Designing a minibinder against the transcriptional repressor RstR

The target is the transcriptional repressor RstR from Pseudomonadota, possibly a single domain of it.

Target sequence: MIKERIKELRSSRNLTQEDVANAMKIAKSTYIKYEKGTQSPQLETIEVMAKFYGVDISEFFDEKKPDLDLQLMSKLELINQLEKDEKESIILMIEGLIFRRQNINLSKRLA

Starting binder sequence: MSPLLKFAIDLLKFVRKDKKNSRKHFDRRIRELIRNGGSPETIRQFKKLQRQNKKFDNAQEKAAQKFIDKLERAE

This is the structural model for those sequences.
């Protein structure tokens, strides 16, 4: 969520809410609303924040992680280079995650 | 550390966390069923799921450790 990104960028740089509000030339109370999520910043406001922090605007939207399918395919190609017993071990680990999830879901239907 | 070894270790950590969370889920639900007078059949089914998880968890942990040990020897 954008409010979490806004807070993380400020906190990671050891800045106070007042520091950022002053740099953006807005009221501290308005900035606090952005971090709480009670008011959403306009795109222009996000652009000012991005310029201030020296980051790309995509940092605020958290949807710019690499495509999950491409990441998955990259990992599968790496796994494909493994020996058969190594591949079987990884497959078993993945099957266990799915198996436990299915049993949790089944338990919800039984109760 | 090689990318492959790092991947194996991270996956094992995630698997262990998932096992712990799943165990807590079934322990809690079984206690609630017993306390609230749940049917004996429902309690037996939850315990069956828990036993299935435990058997699979043991096999999975053994395979994962063997895999990591093999990668570590190659490094």
């Amino acid at each position: 969520m954008i409010k979490e990104r806004i807070k993380e960028l400020r906190s990671s740089r050891n800045l106070t809410q007042e520091d950022v509000a002053n740099a953006m030339k807005i009221a501290k109370s308005t900035y606090i609303k952005y971090e709480k999520g009670t008011q959403s910043p306009q795109l222009e406001t996000i652009e000012v924040m991005a310029k201030f922090y020296g980051v790309d605007i995509s940092e605020f939207f958290d949807e710019k992680k690499p495509d999950l399918d491409l990441q998955l395919m990259s990992k599968l190609e790496l796994i494909n280079q493994l020996e058969k017993d190594e591949k079987e071990s990884i497959i078993l680990m993945i099957e266990g995650l799915i198996f436990r999830r299915q049993n949790i879901n089944l338990s919800k239907r039984l109760a | 550390m090689s990318p492959l070894l790092k991947f194996a270790i991270d996956l094992l950590k995630f698997v262990r966390k998932d096992k712990k969370n799943s165990r807590k889920h079934f322990d809690r639900r079984i206690r609630e069923l017993i306390r609230n007078g749940g049917s004996p059949e429902t309690i037996r089914q939850f315990k069956k799921l828990q036993r299935q998880n435990k058997k699979f968890d043991n096999a999975q942990e053994k395979a994962a450790q063997k895999f990591i040990d093999k990668l570590e020897r190659a490094e």

Every structure and binding effect described here is a computational prediction, not a measurement.

Step 1 places A64G and F67L in the starting design and shifts predicted binding favorably. Both sit on the binder's second helix. F67 lay against target L82, E86, S89, I90 and M93, and the smaller leucine keeps E86, S89 and I90, while glycine at 64 only grazes M93. Binder L11, N53 and Q60 gain contacts, so trimming bulk may let the helices settle closer. This pair is carried forward as the running best.

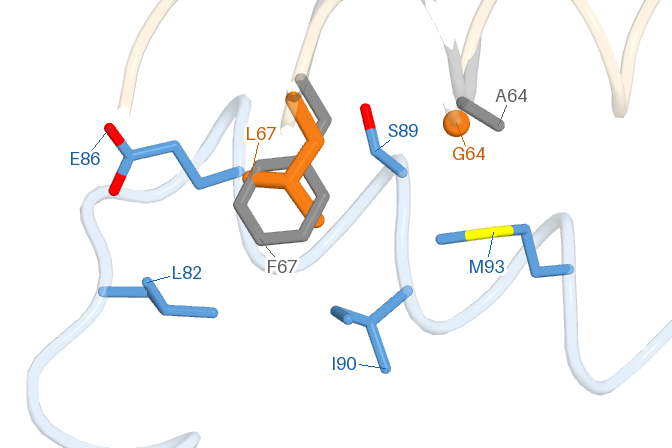
F67L and A64G beside target E86, S89, I90 and M93, with old side chains gray, new ones orange and target residues blue. Dashes in these pictures mark polar contacts in a single prediction; a bond that most other predictions lack is treated as absent in the text.

Step 2 tries F7Y, R29L, N53L and D57V, and predicted affinity drops sharply. No reliable bound arrangement emerges, leaving only the old contacts to reason from. Binder N53 hydrogen-bonded to target N103, and binder D57 formed a salt bridge with target R100. Leucine and valine can do neither, and tyrosine adds a hydroxyl near the nonpolar target I79 and I90.

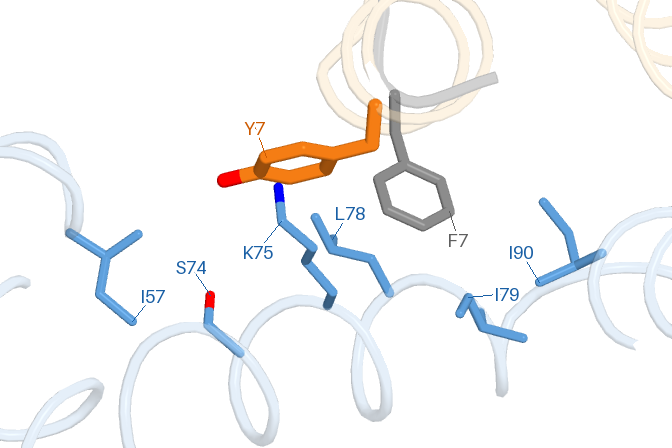
F7Y near target K75, L78, I79 and I90.

In step 3, F26V and R29I are predicted to strongly disfavor complex formation relative to the running best, and the binder cannot be placed with confidence. On its first helix, F26 rested on target N103, I104 and S107, whereas R29 only brushed the target. Losing the ring is the likelier cause, although both replacements are also beta-branched, a shape that helices tend to disfavor.

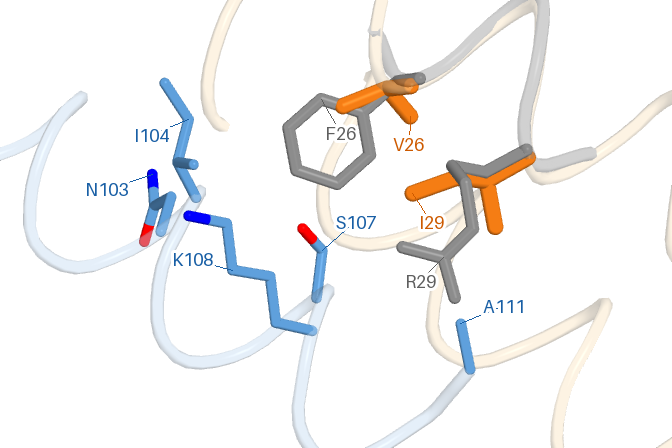
F26V and R29I near target N103, I104, S107 and A111.

Step 4 combines P3W, L4I, R29Y and L67V, and the modelled effect on binding is unfavorable. The new tryptophan and tyrosine reach target L78 and A111, but binder I4 lets go of L78. Valine at 67 falls short of target I90, as binder F7 and L11 now do too. Contacts added at the ends apparently cannot repay the loss of this hydrophobic packing.

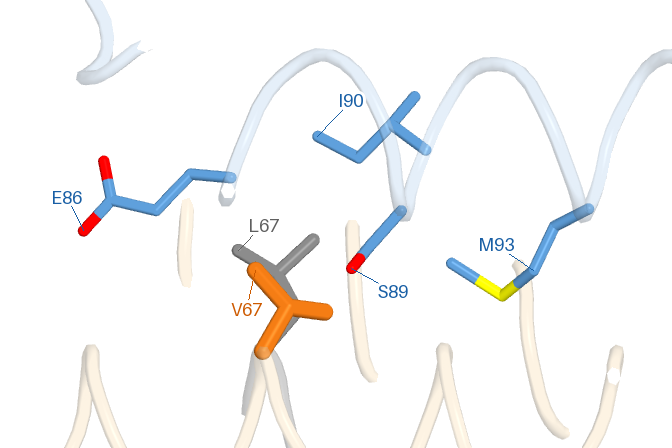
L67V beside target E86, S89, I90 and M93.

Step 5 introduces L11M, R29W, L49I and L71H, and computed affinity turns out far lower, with no dependable model of the complex. Binder L11 sat against target I90 and M93, and binder L49 against target N103, L106 and S107. Both stay hydrophobic, so their shape may matter, but the bulky tryptophan or the histidine could equally be responsible.

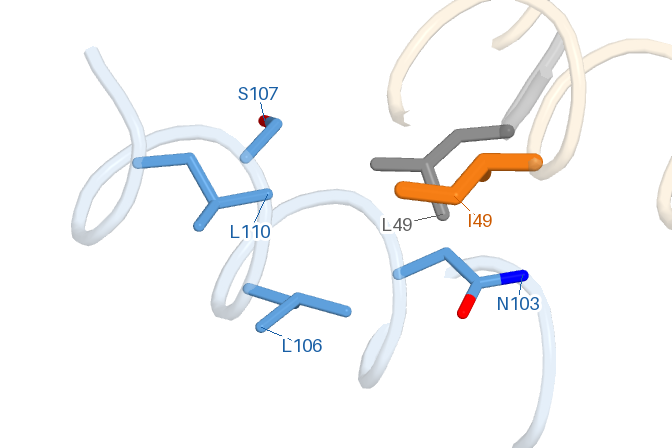
L49I near target N103, L106, S107 and L110.

With F26Q, Q52R, L67F and K70A in step 6, the binder is expected to hold the target much less firmly, and its placement becomes uncertain. Alanine cannot make the salt bridges from binder K70 to the acidic target cluster of E83, D85 and E86. The binder also loses its ring at 26, regains bulk at 67 and puts a charge beside target F99, any of which could contribute.

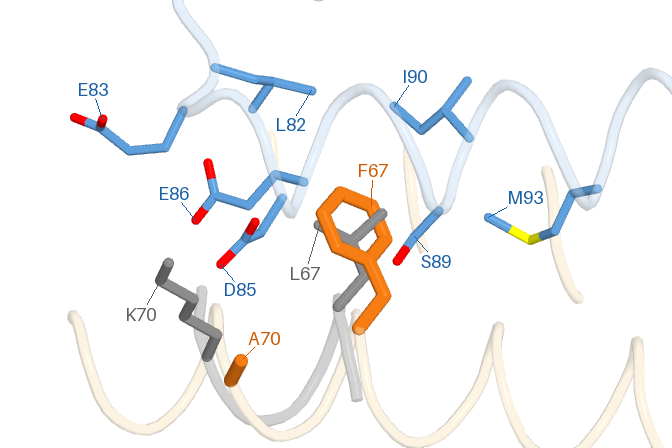
L67F and K70A near target E83, D85, E86, S89 and I90.

Step 7 puts K19P, F26K, A59S and L67E into the running best, and predicted binding shifts very unfavorably. No convincing complex forms. Proline probably distorts the binder's first helix where K19 met target R100. Glutamate at 67 would bring a negative charge up to target E86 and the nonpolar I90, while lysine takes away the aromatic surface at 26.

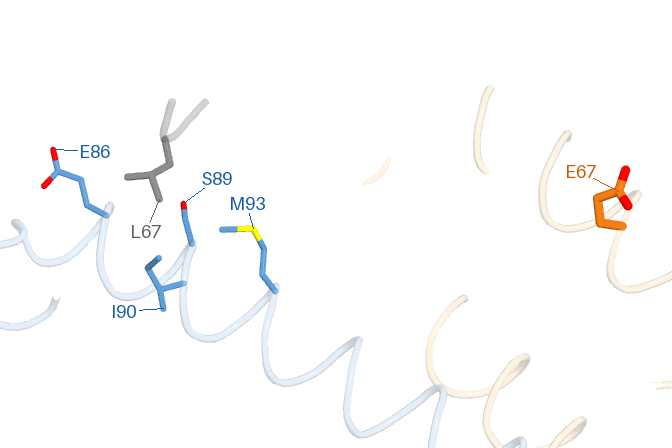
L67E, overlaid on the running best's pose, near target E86, S89, I90 and M93.

Step 8 makes F7L, K19I, L49Y and Q60N, and predicted affinity goes up. Leucine at 7 keeps target I79 but gives up K75 and I90. Binder I19 and Y49 keep their predecessors' partners. The shorter amide at 60 still hydrogen-bonds to target R100 and the L92 backbone, though no longer to the M93 backbone. These contacts do not explain the gain. All four mutations pass into the running best.

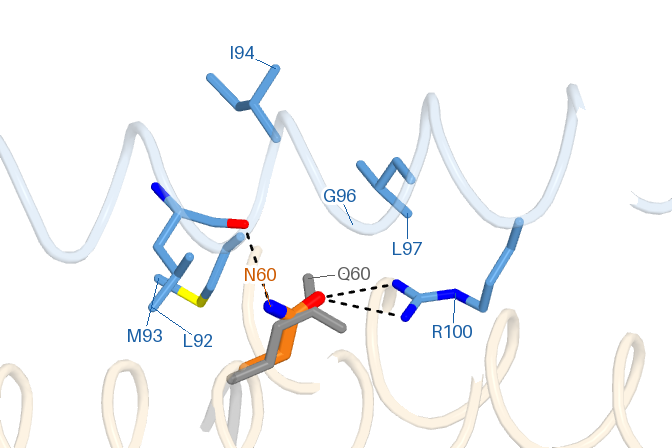
Q60N beside target L92, M93, G96 and R100.

In step 9, P3I, F26W, F56Y and D57E seem, in the model, to disfavor complex formation. Glutamate at 57 still touches target R100 but loses the salt bridge, suggesting that length matters as well as charge. Tryptophan at 26 loses target I104, and isoleucine at 3 hardly reaches target L78. Tyrosine at 56 adds target L92, apparently without making up the difference.

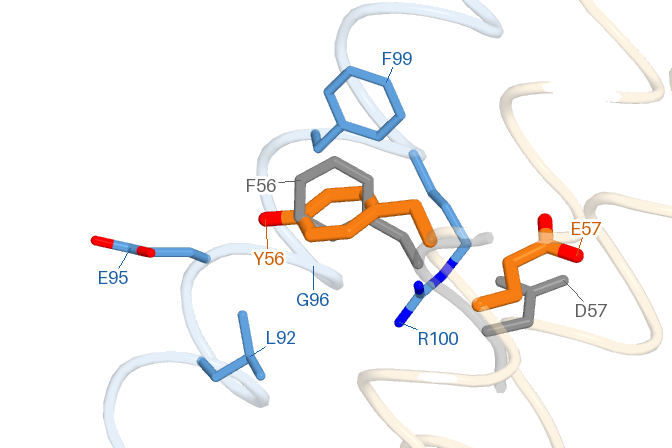
F56Y and D57E near target L92, G96, F99 and R100.

Step 10 combines L4Q, F46H, N53T and A74Q, and the predicted effect on binding is favorable. Glutamine at 4 stays against target L78 and L82 and adds a hydrogen bond to Q81. Histidine at 46 likewise keeps target S107 and L110 while bonding to S107. Threonine at 53 trades a bond to target N103 for contact with F99, and binder Q74 only skims the target. Adding hydrogen bonds while preserving packing plausibly helps, though no mutation is tested alone. This design becomes the running best.

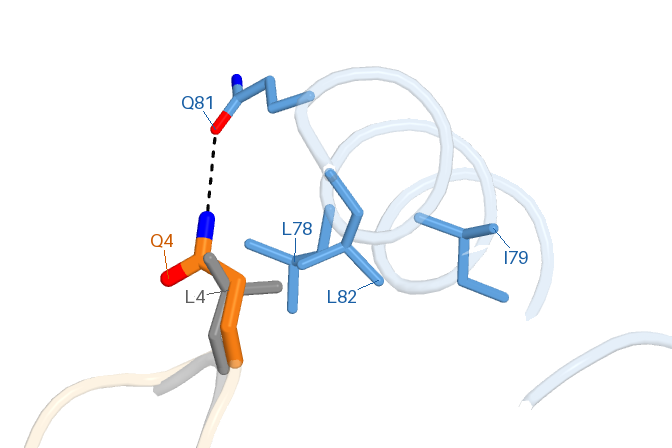
L4Q beside target L78, Q81 and L82.

Following L11W, H25I, F26D and Q45Y in step 11, computed affinity turns out much lower, and no trustworthy pose remains. Tryptophan may be too large for the place binder L11 fills against target I90 and M93. Isoleucine cannot reproduce the hydrogen bond from binder H25 to target S107, and aspartate at 26 would offer target I104 a charge in place of a ring.

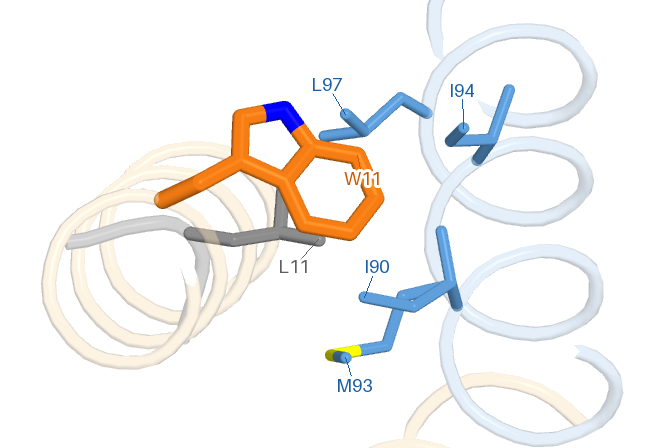
L11W, overlaid on the running best's pose, near target I90, M93, I94 and L97.

With F14L, V15A, F56W and L67V in step 12, the binder is predicted to grip the target less firmly. Leucine at 14 keeps target L97, and tryptophan at 56 spreads onto target L92 and E95. However, alanine at 15 gives up its packing against target M93 and L97, and valine at 67 again misses target I90. Underfilling this hydrophobic stretch is a reasonable explanation, though binder T42 also loses contact.

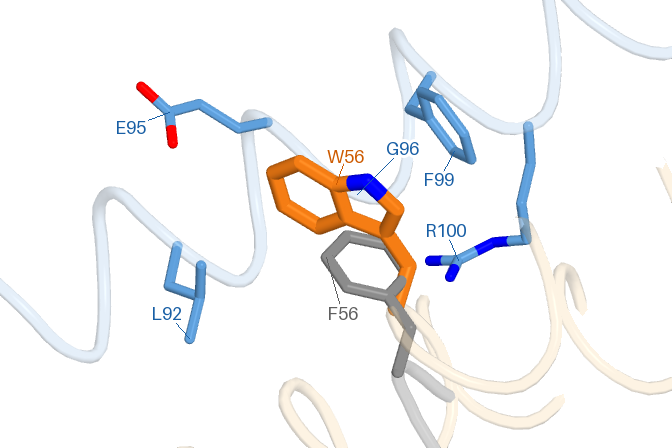
F56W near target L92, E95, G96 and F99.

Step 13 places P3V, A59V, N60M and A63H in the running best and shifts modelled binding unfavorably. The valines change little at the interface. Methionine at 60 lies along target L92, M93 and G96 but forfeits the hydrogen bond to R100, and histidine at 63 meets target L92 instead of S89. Binder R29 and T42 also lose their bonds to the target backbone. The added packing may be worth less than these polar links.

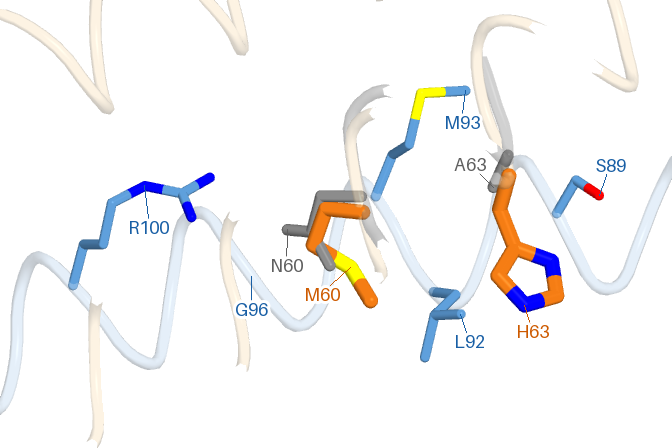
N60M and A63H near target S89, L92, M93, G96 and R100.

Step 14 tests D18W, F26H, R29L and Q74N, and predicted affinity falls steeply, with no well-defined complex. Binder D18 formed a salt bridge with target R100, and binder R29 bonded to the backbone of target L110. Both interactions depend on side chains now replaced. Histidine keeps a ring at 26, but a smaller, more polar one that may suit target I104 less well.

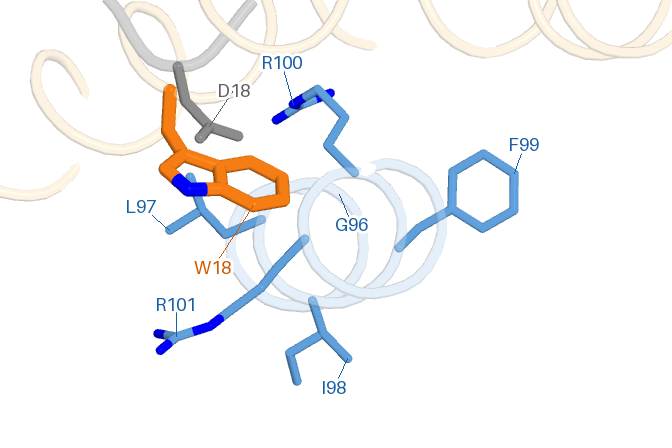
D18W, overlaid on the running best's pose, near target L97, R100 and R101.

In step 15, F26R, R29L, Y49R and A63H are computed to disfavor complex formation relative to the running best. The arginines barely reach the target, whereas binder F26 covered target N103, I104 and S107, and binder Y49 covered target F99 and N103. Flexible, charged chains appear to be poor substitutes for these rings. Leucine at 29 swaps a hydrogen bond for packing, and histidine at 63 again leaves target S89.

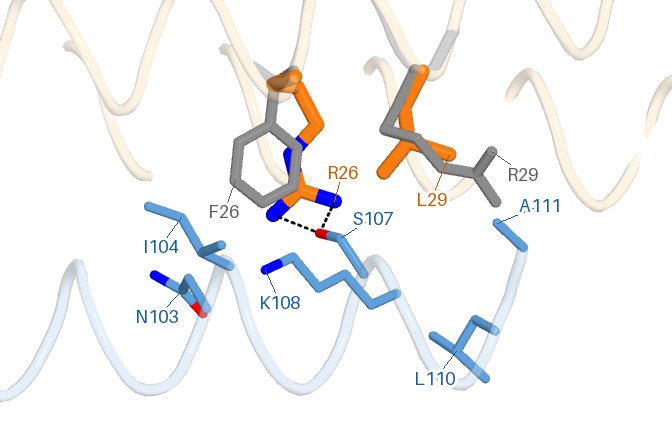
F26R and R29L near target N103, I104, S107, L110 and A111.

Step 16 combines Q4L, F26I, L33N and D57S, and the expected effect on binding is strongly unfavorable. The bound position is unresolved. Leucine at 4 cannot bond to target Q81, and serine at 57 cannot form a salt bridge with target R100. Earlier designs tolerated leucine at 4, and binder L33 scarcely met the target, so suspicion falls more on positions 26 and 57.

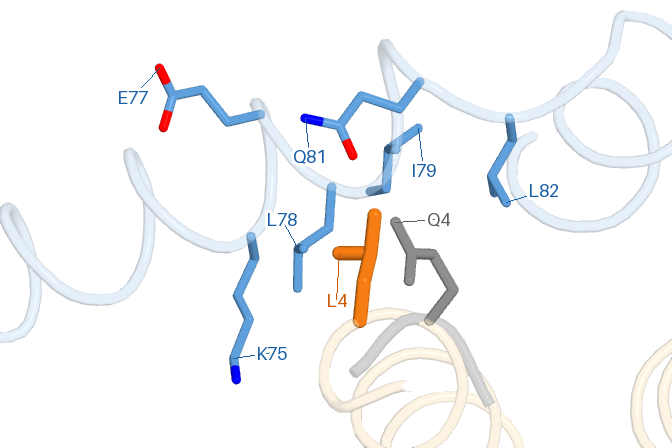
Q4L, overlaid on the running best's pose, near target L78, Q81 and L82.

After L7F, T42F, A63Y and G64M in step 17, predicted affinity turns out far lower. Phenylalanine at 7 regains target K75, methionine at 64 reaches target I90 and M93, and tyrosine at 63 moves from target S89 to L92. Meanwhile, phenylalanine at 42 loses the hydrogen bond to the target A111 backbone, and binder Y49 and T53 leave target F99. Bulk at 63 and 64 may displace the second helix, gaining contacts locally while losing them further along.

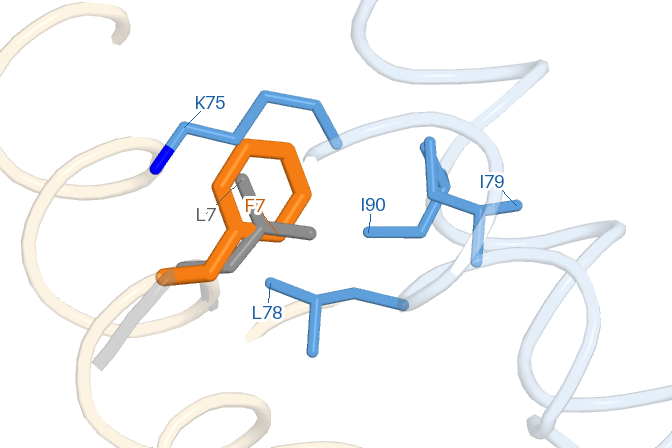
L7F beside target K75, L78, I79 and I90.

The best design overall is the one from step 10, which carries the mutations of steps 1, 8 and 10 and is predicted to bind far better than the start.

Final binder sequence: MSPQLKLAIDLLKFVRKDIKNSRKHFDRRIRELIRNGGSPETIRQHKKYQRQTKKFDNANEKAGQKLIDKLERQE

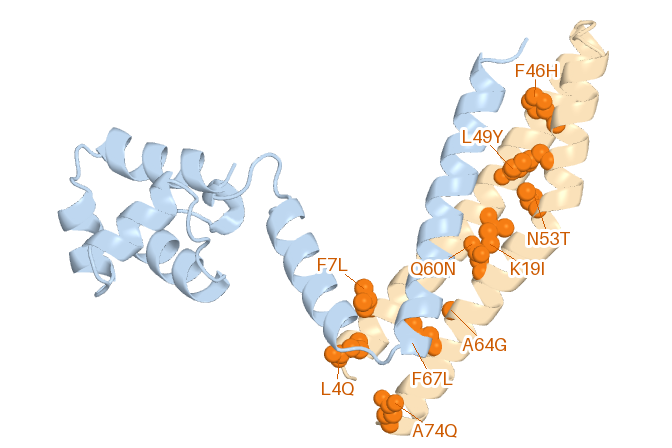
The final complex, with the target pale blue, the binder pale orange and side chains that differ from the start shown as orange spheres.

The predictions favor a binder that covers the target's hydrophobic I79, I90, M93 and L97 with well-fitted nonpolar side chains, here L7, L11, F14, V15 and L67, while keeping its own positions 63 and 64 small. They favor aromatic rings further along, with binder F26 against target N103, I104 and S107, and binder Y49 and F56 against target F99. Every design that replaces F26 fares worse, although other mutations always come with it.

They also favor specific polar partners. Binder D18, D57 and N60 surround target R100, and binder K70 faces target E83, D85 and E86. Binder Q4 bonds to target Q81, binder H25 and H46 to target S107, and binder R29 and T42 to the backbone at the target's end. With the caution that mutations were tried in groups, the predictions argue against trading these partners for hydrophobic bulk, shortening binder V15 or L67, enlarging positions 11, 63 or 64, and putting proline in the middle of a helix.